# Reading a minibinder interface on a DUF2240 family protein

The surface this binder covers is a mostly helical, largely hydrophobic patch near the C-terminus of a DUF2240 family protein from Methanomethylovorans, with a few charged side chains along its edge. The 68-residue minibinder meets it mainly through its second and third helices.

Target sequence: MDEFLCVVSAPFKQHATDRISIRDFEFALSFGLKWMSPENASKVRDTALALRLLEADENKLVPTFDIGKVEIPRGFRPSEKIFHERPLIEQIMAMIAACSGMDNRNVAALISRKQETLGDMVDIEIAALVVAREIGCDISRIYPKVLADMFPNME

Starting binder: SDEAYEEVMKLIKELEEIVKNDPDFQAIVALLKDYFIAEYPKLSPEGREKFAENFAEQLGKLIAALKQ

Co-folded model of the target and the binder:
Amino acid sequence: MDEFLCVVSAPFKQHATDRISIRDFEFALSFGLKWMSPENASKVRDTALALRLLEADENKLVPTFDIGKVEIPRGFRPSEKIFHERPLIEQIMAMIAACSGMDNRNVAALISRKQETLGDMVDIEIAALVVAREIGCDISRIYPKVLADMFPNME
Amino acid sequence: SDEAYEEVMKLIKELEEIVKNDPDFQAIVALLKDYFIAEYPKLSPEGREKFAENFAEQLGKLIAALKQ
Repeated sequence: MDEFLCVVSAPFKQHATDRISIRDFEFALSFGLKWMSPENASKVRDTALALRLLEADENKLVPTFDIGKVEIPRGFRPSEKIFHERPLIEQIMAMIAACSGMDNRNVAALISRKQETLGDMVDIEIAALVVAREIGCDISRIYPKVLADMFPNME
Repeated sequence: SDEAYEEVMKLIKELEEIVKNDPDFQAIVALLKDYFIAEYPKLSPEGREKFAENFAEQLGKLIAALKQ
């Protein structure tokens, strides 16, 4: 969870800005930091946009979270795991952490408590969406992915 | 068809009444409603009917579970 947030934050911290071009974002991750291929840098951008960690404004990317609250450890390099599609629950937890400023342990506790309140009648992903909505996070891009598993399109 | 769509909307209204005093389930029902309304028109006429029938079936199961 924190690993992906560190990756998304790094280009903005390098440029000392909260607004950079798509090209500069991807260049920083690939050729600048030498963390990944240009193809994988584009996947990071797409994932971050889908999770609403970034917003696109014309040719610019803007974080929806406070870059200053993200502390990138010394010697940090992303693991290969960030390029695999994460379970939806992990994606939702990352979104909540970014939106609220809460750490992962507190996010997990809120979701677990919510699932108990719902009588354990719903999947953890649904409980996580309820928490995210309650906090005021923008779930518009992720909730259809969660519901698509429950109501598959049969076309 | 319009009949399948209206059946889903009828079941959603039934759910809204069942959960009227439970804010957490109200949020879940709202997500289900928003999802159905958003996705239904994206499908072919044939896909719409199948989608709505499946959706209604799952809503019926949820209604039954909440009533026990």

All structures and binding changes here are computed predictions, not measurements. Each mutant is built on and compared with the baseline, the best design so far, which at first is the starting binder.

## Helix 2 and its hydrophobic partners

If the binder is given Y35I, it is predicted to bind the target less strongly. Binder Tyr35 lies against target Tyr143, Pro144 and Leu147, and isoleucine loses the proline. Nearby contacts shuffle too, including a new salt bridge from binder Asp34 to target Arg133. A short, branched side chain probably covers this surface less well than a flat ring.

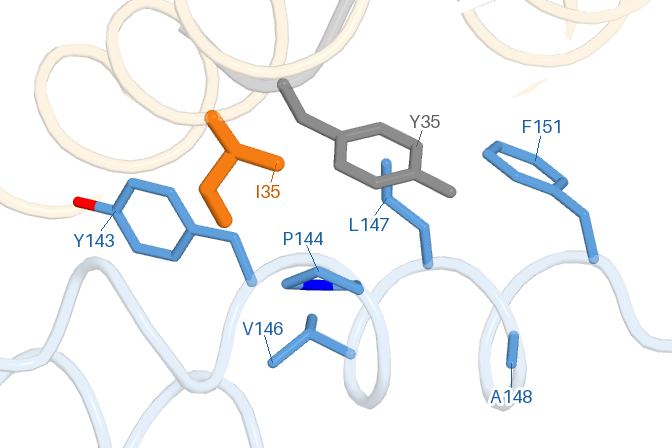
Y35I beside target Tyr143, Pro144 and Leu147, with the old side chain gray, the new one orange and target residues blue. Throughout, dashed lines are the polar contacts of just the one model drawn; the discussion ignores those that don't recur across predictions.

Honestly, the D34L+Y35T mutant looks like a big step backward in the prediction, with no reliable placement on the target. Binder Asp34 only grazes target Tyr143, so losing the ring at 35 is the natural suspect, though the two mutations aren't separated.

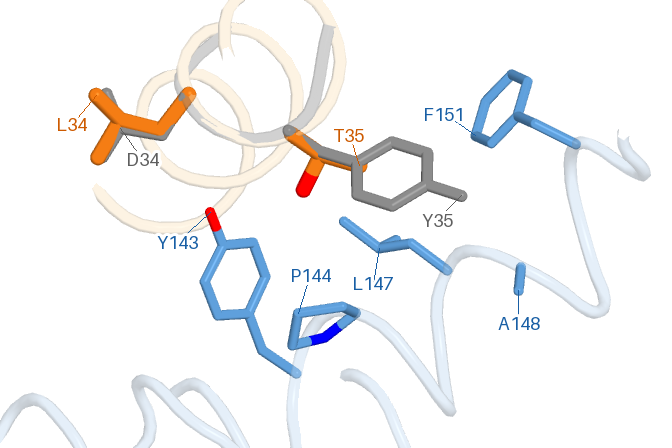
D34L+Y35T laid onto the baseline pose, near target Tyr143, Pro144 and Leu147.

The F25D+Q58A variant is predicted to bind far worse, and its pose is uncertain. Binder Phe25 normally rests on target Leu118 and Met121, and binder Gln58 on target Phe151. Putting a carboxylate against greasy side chains is likely costly, but trimming Gln58 may contribute.

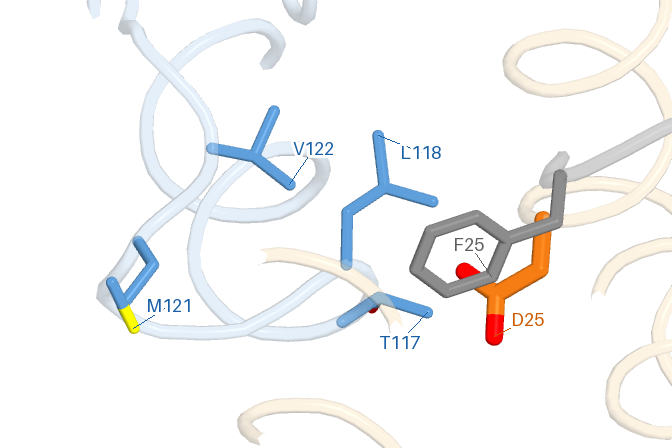
F25D near target Leu118, Met121 and Val122.

With L31V, the binder is expected to hold the target much less strongly, and no dependable pose emerges. Binder Leu31 reaches target Leu129 and Tyr143. Valine is still hydrophobic, but it is shorter and branches next to the backbone, which suggests that reach and shape matter here.

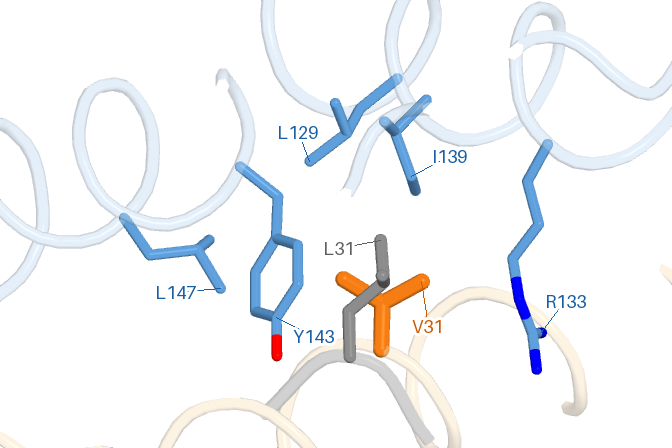
L31V near target Leu129, Ile139 and Tyr143.

The Y35Q mutant looks like a major setback, with no convincing modelled complex. Glutamine offers a flexible, polar amide to target Tyr143, Pro144 and Leu147. It fares worse than isoleucine, so I read binder position 35 as wanting nonpolar surface, preferably a broad one.

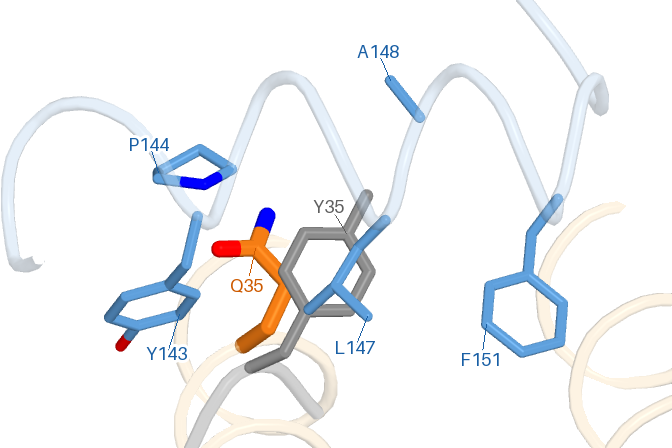
Y35Q near target Tyr143, Pro144 and Leu147.

The L31I+F55Y variant is computed to bind much worse. Binder Ile31 keeps target Tyr143 but trades Leu129 for Arg133 and Ile139, and the backbone hydrogen bond from binder Ala27 to Arg133 disappears. Binder Tyr55 meets target Phe151 just as phenylalanine does. As with valine, early branching at 31 may fit poorly, although the added hydroxyl at 55 could share the blame.

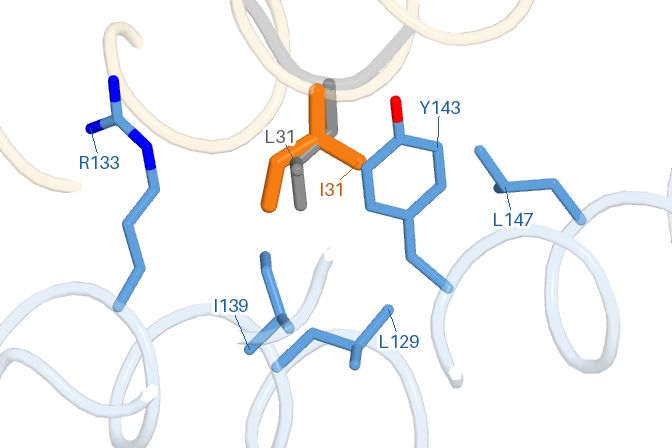
L31I among target Leu129, Arg133, Ile139 and Tyr143.

## Around target Lys114 and Leu118

If the binder carries F25V, predicted binding is far weaker and the pose becomes unreliable. This time position 25 changes alone and stays hydrophobic. Valine presumably lacks the bulk to span target Leu118 and Met121 as the phenyl ring does.

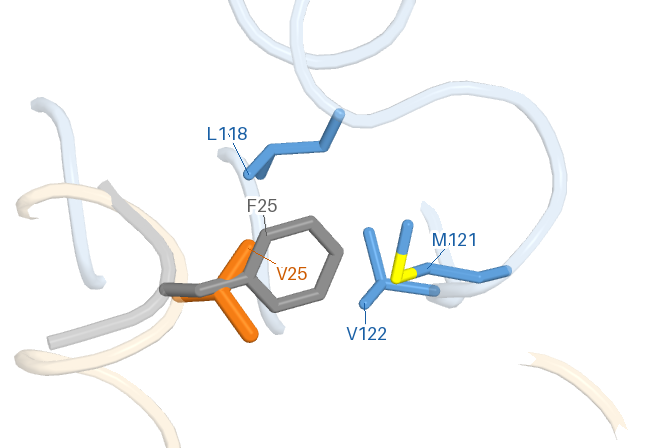
F25V beside target Leu118, Met121 and Val122.

The D24Q mutant looks like a large step backward, and the prediction cannot settle on a binding mode. Binder Asp24 touches target Leu118 and forms a salt bridge with Lys114, while sitting near the like-charged Glu134. Glutamine removes both the attraction and the repulsion and adds length, so either charge or fit could be responsible.

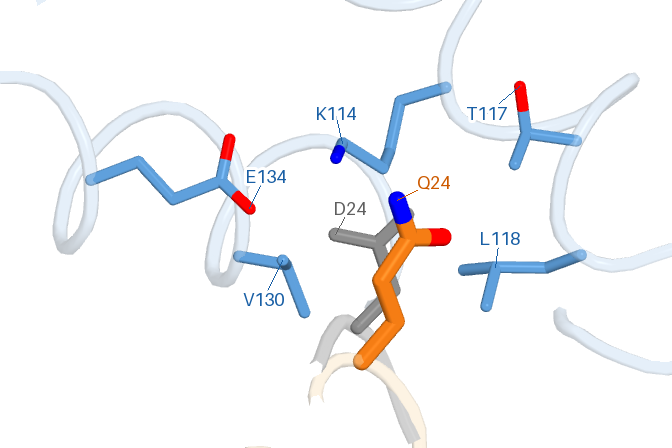
D24Q near target Lys114, Leu118 and Glu134.

The D24T+F55Y variant is predicted to bind far worse. Binder Thr24 keeps target Leu118 but loses Lys114, salt bridge included, while binder Tyr55 stays on target Phe151. The visible damage is at 24, but F55Y is never tested alone and can't be cleared.

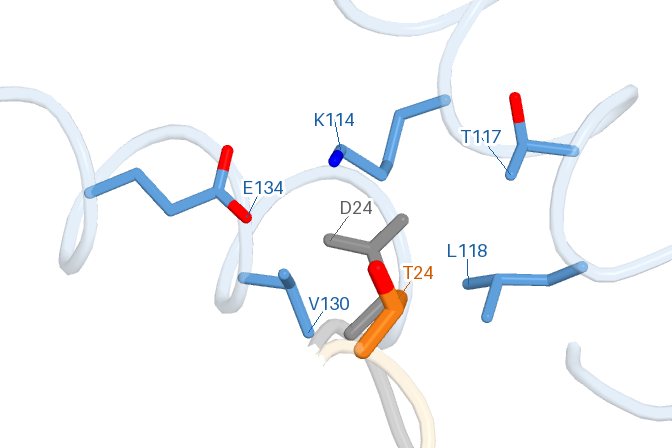
D24T near target Lys114, Thr117 and Leu118.

## Across helices 2 and 3

Give the binder L31A+Q58R and it is expected to bind much less strongly, with no trustworthy pose. Alanine likely cannot reach target Leu129 and Tyr143, consistent with the other replacements of binder Leu31. Arginine at 58 also brings a charge to a position facing target Phe151, and its share is unknown.

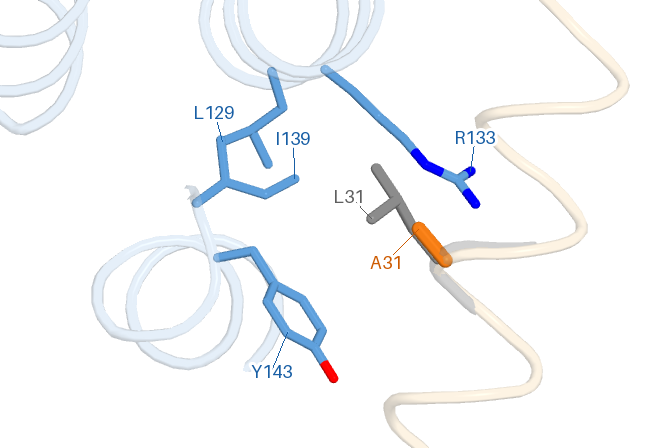
L31A laid onto the baseline pose, near target Leu129, Ile139 and Tyr143.

Honestly, the F25W+F51W mutant looks like an improvement in predicted binding, and it becomes the baseline. Binder Trp25 keeps target Leu118 and Met121 and adds Val122. Binder Phe51 only brushes target Phe151, whereas Trp51 rests against it and hydrogen-bonds to its backbone, something an indole NH can do and a phenyl ring cannot. Some contacts from binder Leu43 and Ser44 to target Glu155 drop away. Both larger rings plausibly help, but neither is tested alone.

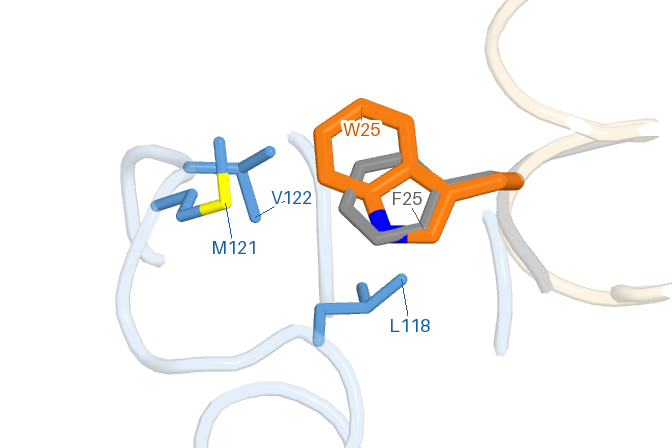
F25W against target Leu118, Met121 and Val122.

## The start of helix 2

The D24M+L62M variant is predicted to bind far worse than this tryptophan baseline. Binder Met24 still touches target Lys114 and Leu118 but loses the salt bridge and Val130. Its neighbors suffer too: binder Trp25 leaves Leu118, Ile28 swaps Val130 for Val122, and Ala27 loses its hydrogen bond. Binder position 62 makes no lasting target contact either way, so any effect there is probably indirect.

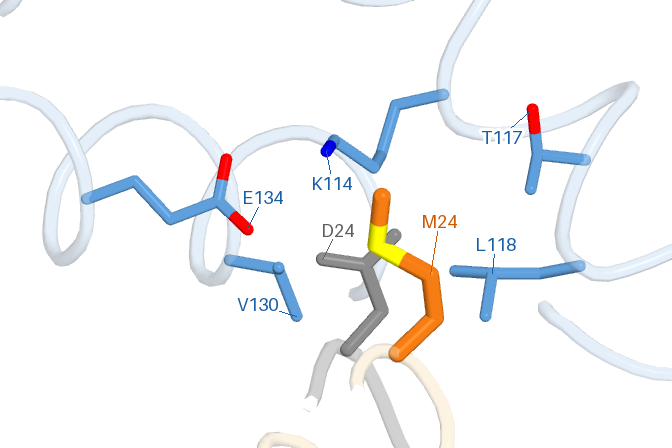
D24M near target Lys114, Leu118 and Val130.

If the binder takes D24G+E46F, it is expected to bind less strongly. Binder Gly24 loses the salt bridge and only skims target Leu118 and Val130, while position 46 stays at the fringe of target Glu155. Binder Trp25 gains a hydrogen bond to the Leu118 backbone, but Leu66 loses target Met121. The drop is milder than for the other mutants at 24, so the salt bridge probably isn't the whole story. An ill-fitting side chain may cost more than none, though the accompanying mutations blur that comparison.

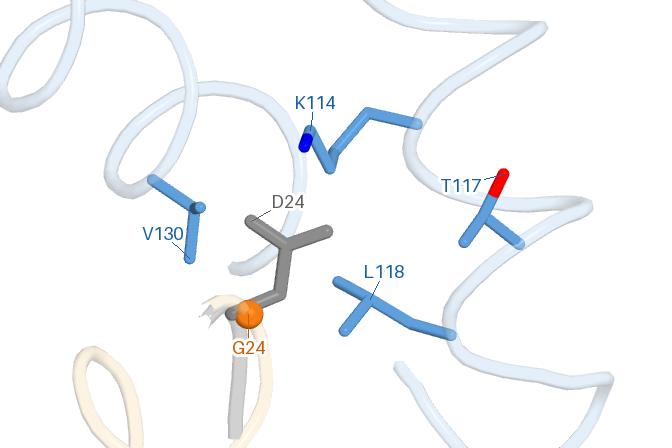
D24G near target Lys114, Leu118 and Val130.

The A27D+I28M mutant looks like a big step backward in modelled binding. Binder Asp27 forms a salt bridge with target Lys114, but sits near Glu134 and loses the backbone hydrogen bond to Arg133. Binder Ile28 bridges target Leu118, Ile126 and Val130, of which methionine keeps only Ile126. Thinner packing and charge repulsion may together outweigh the new ion pair.

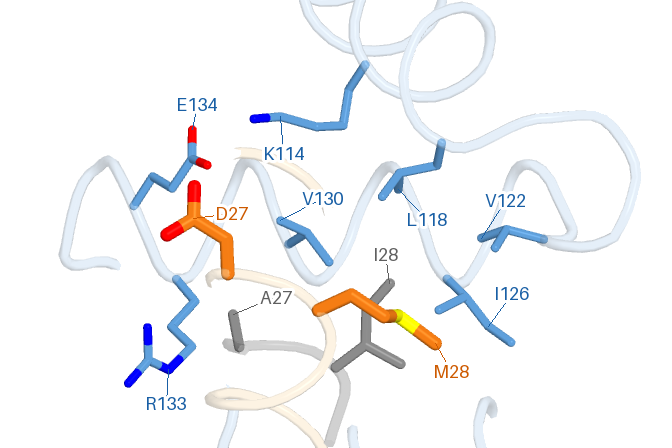
A27D+I28M near target Lys114, Leu118, Ile126, Val130 and Glu134.

The I28W+L32I variant is predicted to bind worse. Binder Trp28 keeps target Ile126 and Val130 and reaches Leu147 and Met150, but gives up Leu118, as methionine does. Binder Ile32 retains leucine's contact with target Phe151. Elsewhere, polar contacts come and go. The contacts don't clearly explain the loss, though the large ring may shift how the helix sits.

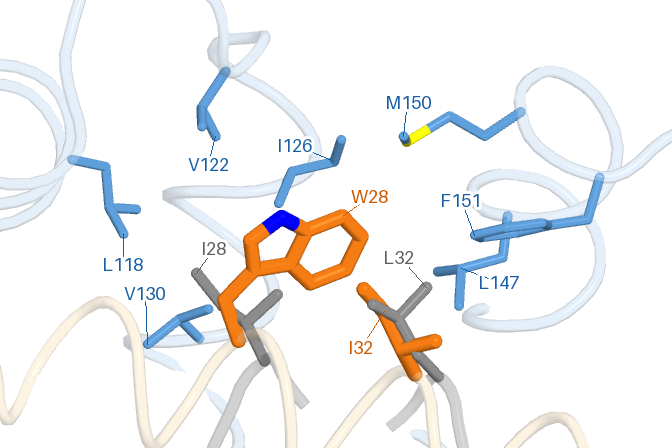
I28W+L32I near target Ile126, Val130, Leu147, Met150 and Phe151.

If the binder is given A27I, it is predicted to bind more strongly, and this mutation is kept. Binder Ala27 offers a backbone hydrogen bond to target Arg133, while isoleucine instead nestles against Val130 and Arg133. It probably covers the valine and the aliphatic stem of the arginine without bringing another negative charge near Glu134. That hydrogen bond, lost in several weaker mutants, therefore seems dispensable when packing replaces it.

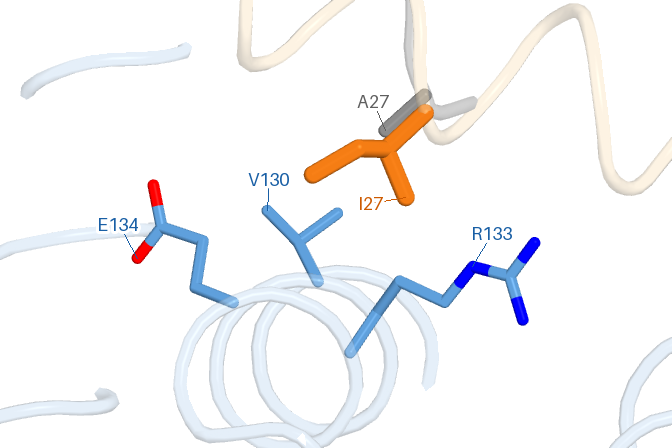
A27I beside target Val130, Arg133 and Glu134.

## The whole interface

The best design is F25W+A27I+F51W. It has a confidently modelled interface and is predicted to bind far better than the starting binder.

Final binder: SDEAYEEVMKLIKELEEIVKNDPDWQIIVALLKDYFIAEYPKLSPEGREKWAENFAEQLGKLIAALKQ

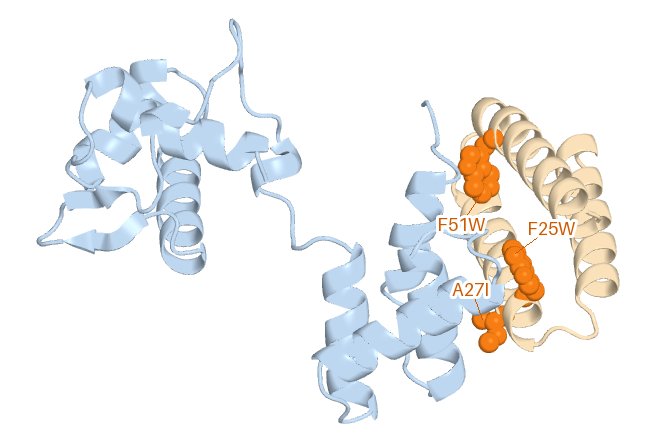
The final complex, with the target pale blue, the binder pale orange and the side chains changed by F25W+A27I+F51W as orange spheres.

The predictions favor a continuous hydrophobic face on binder helix 2. That means a large aromatic at 25 over target Leu118, Met121 and Val122, and isoleucine at 27 against Val130 and Arg133. Further along, they favor leucine at 31 reaching Leu129 and Tyr143, and tyrosine at 35 across Tyr143, Pro144 and Leu147. At the edge, aspartate at 24 pairs with target Lys114 and outperforms every replacement tried.

On evidence from double mutants only, they also favor keeping binder Ile28 between target Leu118, Ile126 and Val130, and using tryptophan at 51 to both cover and hydrogen-bond to target Phe151. Binder Leu32, Phe55 and Gln58 complete the cluster around Phe151, though their individual importance is untested.

The predictions argue against small or polar side chains at 25 and 35, shorter or beta-branched ones at 31, and probably another acid near target Glu134. Extra bulk seems useful only where it adds packing without displacing what is already there.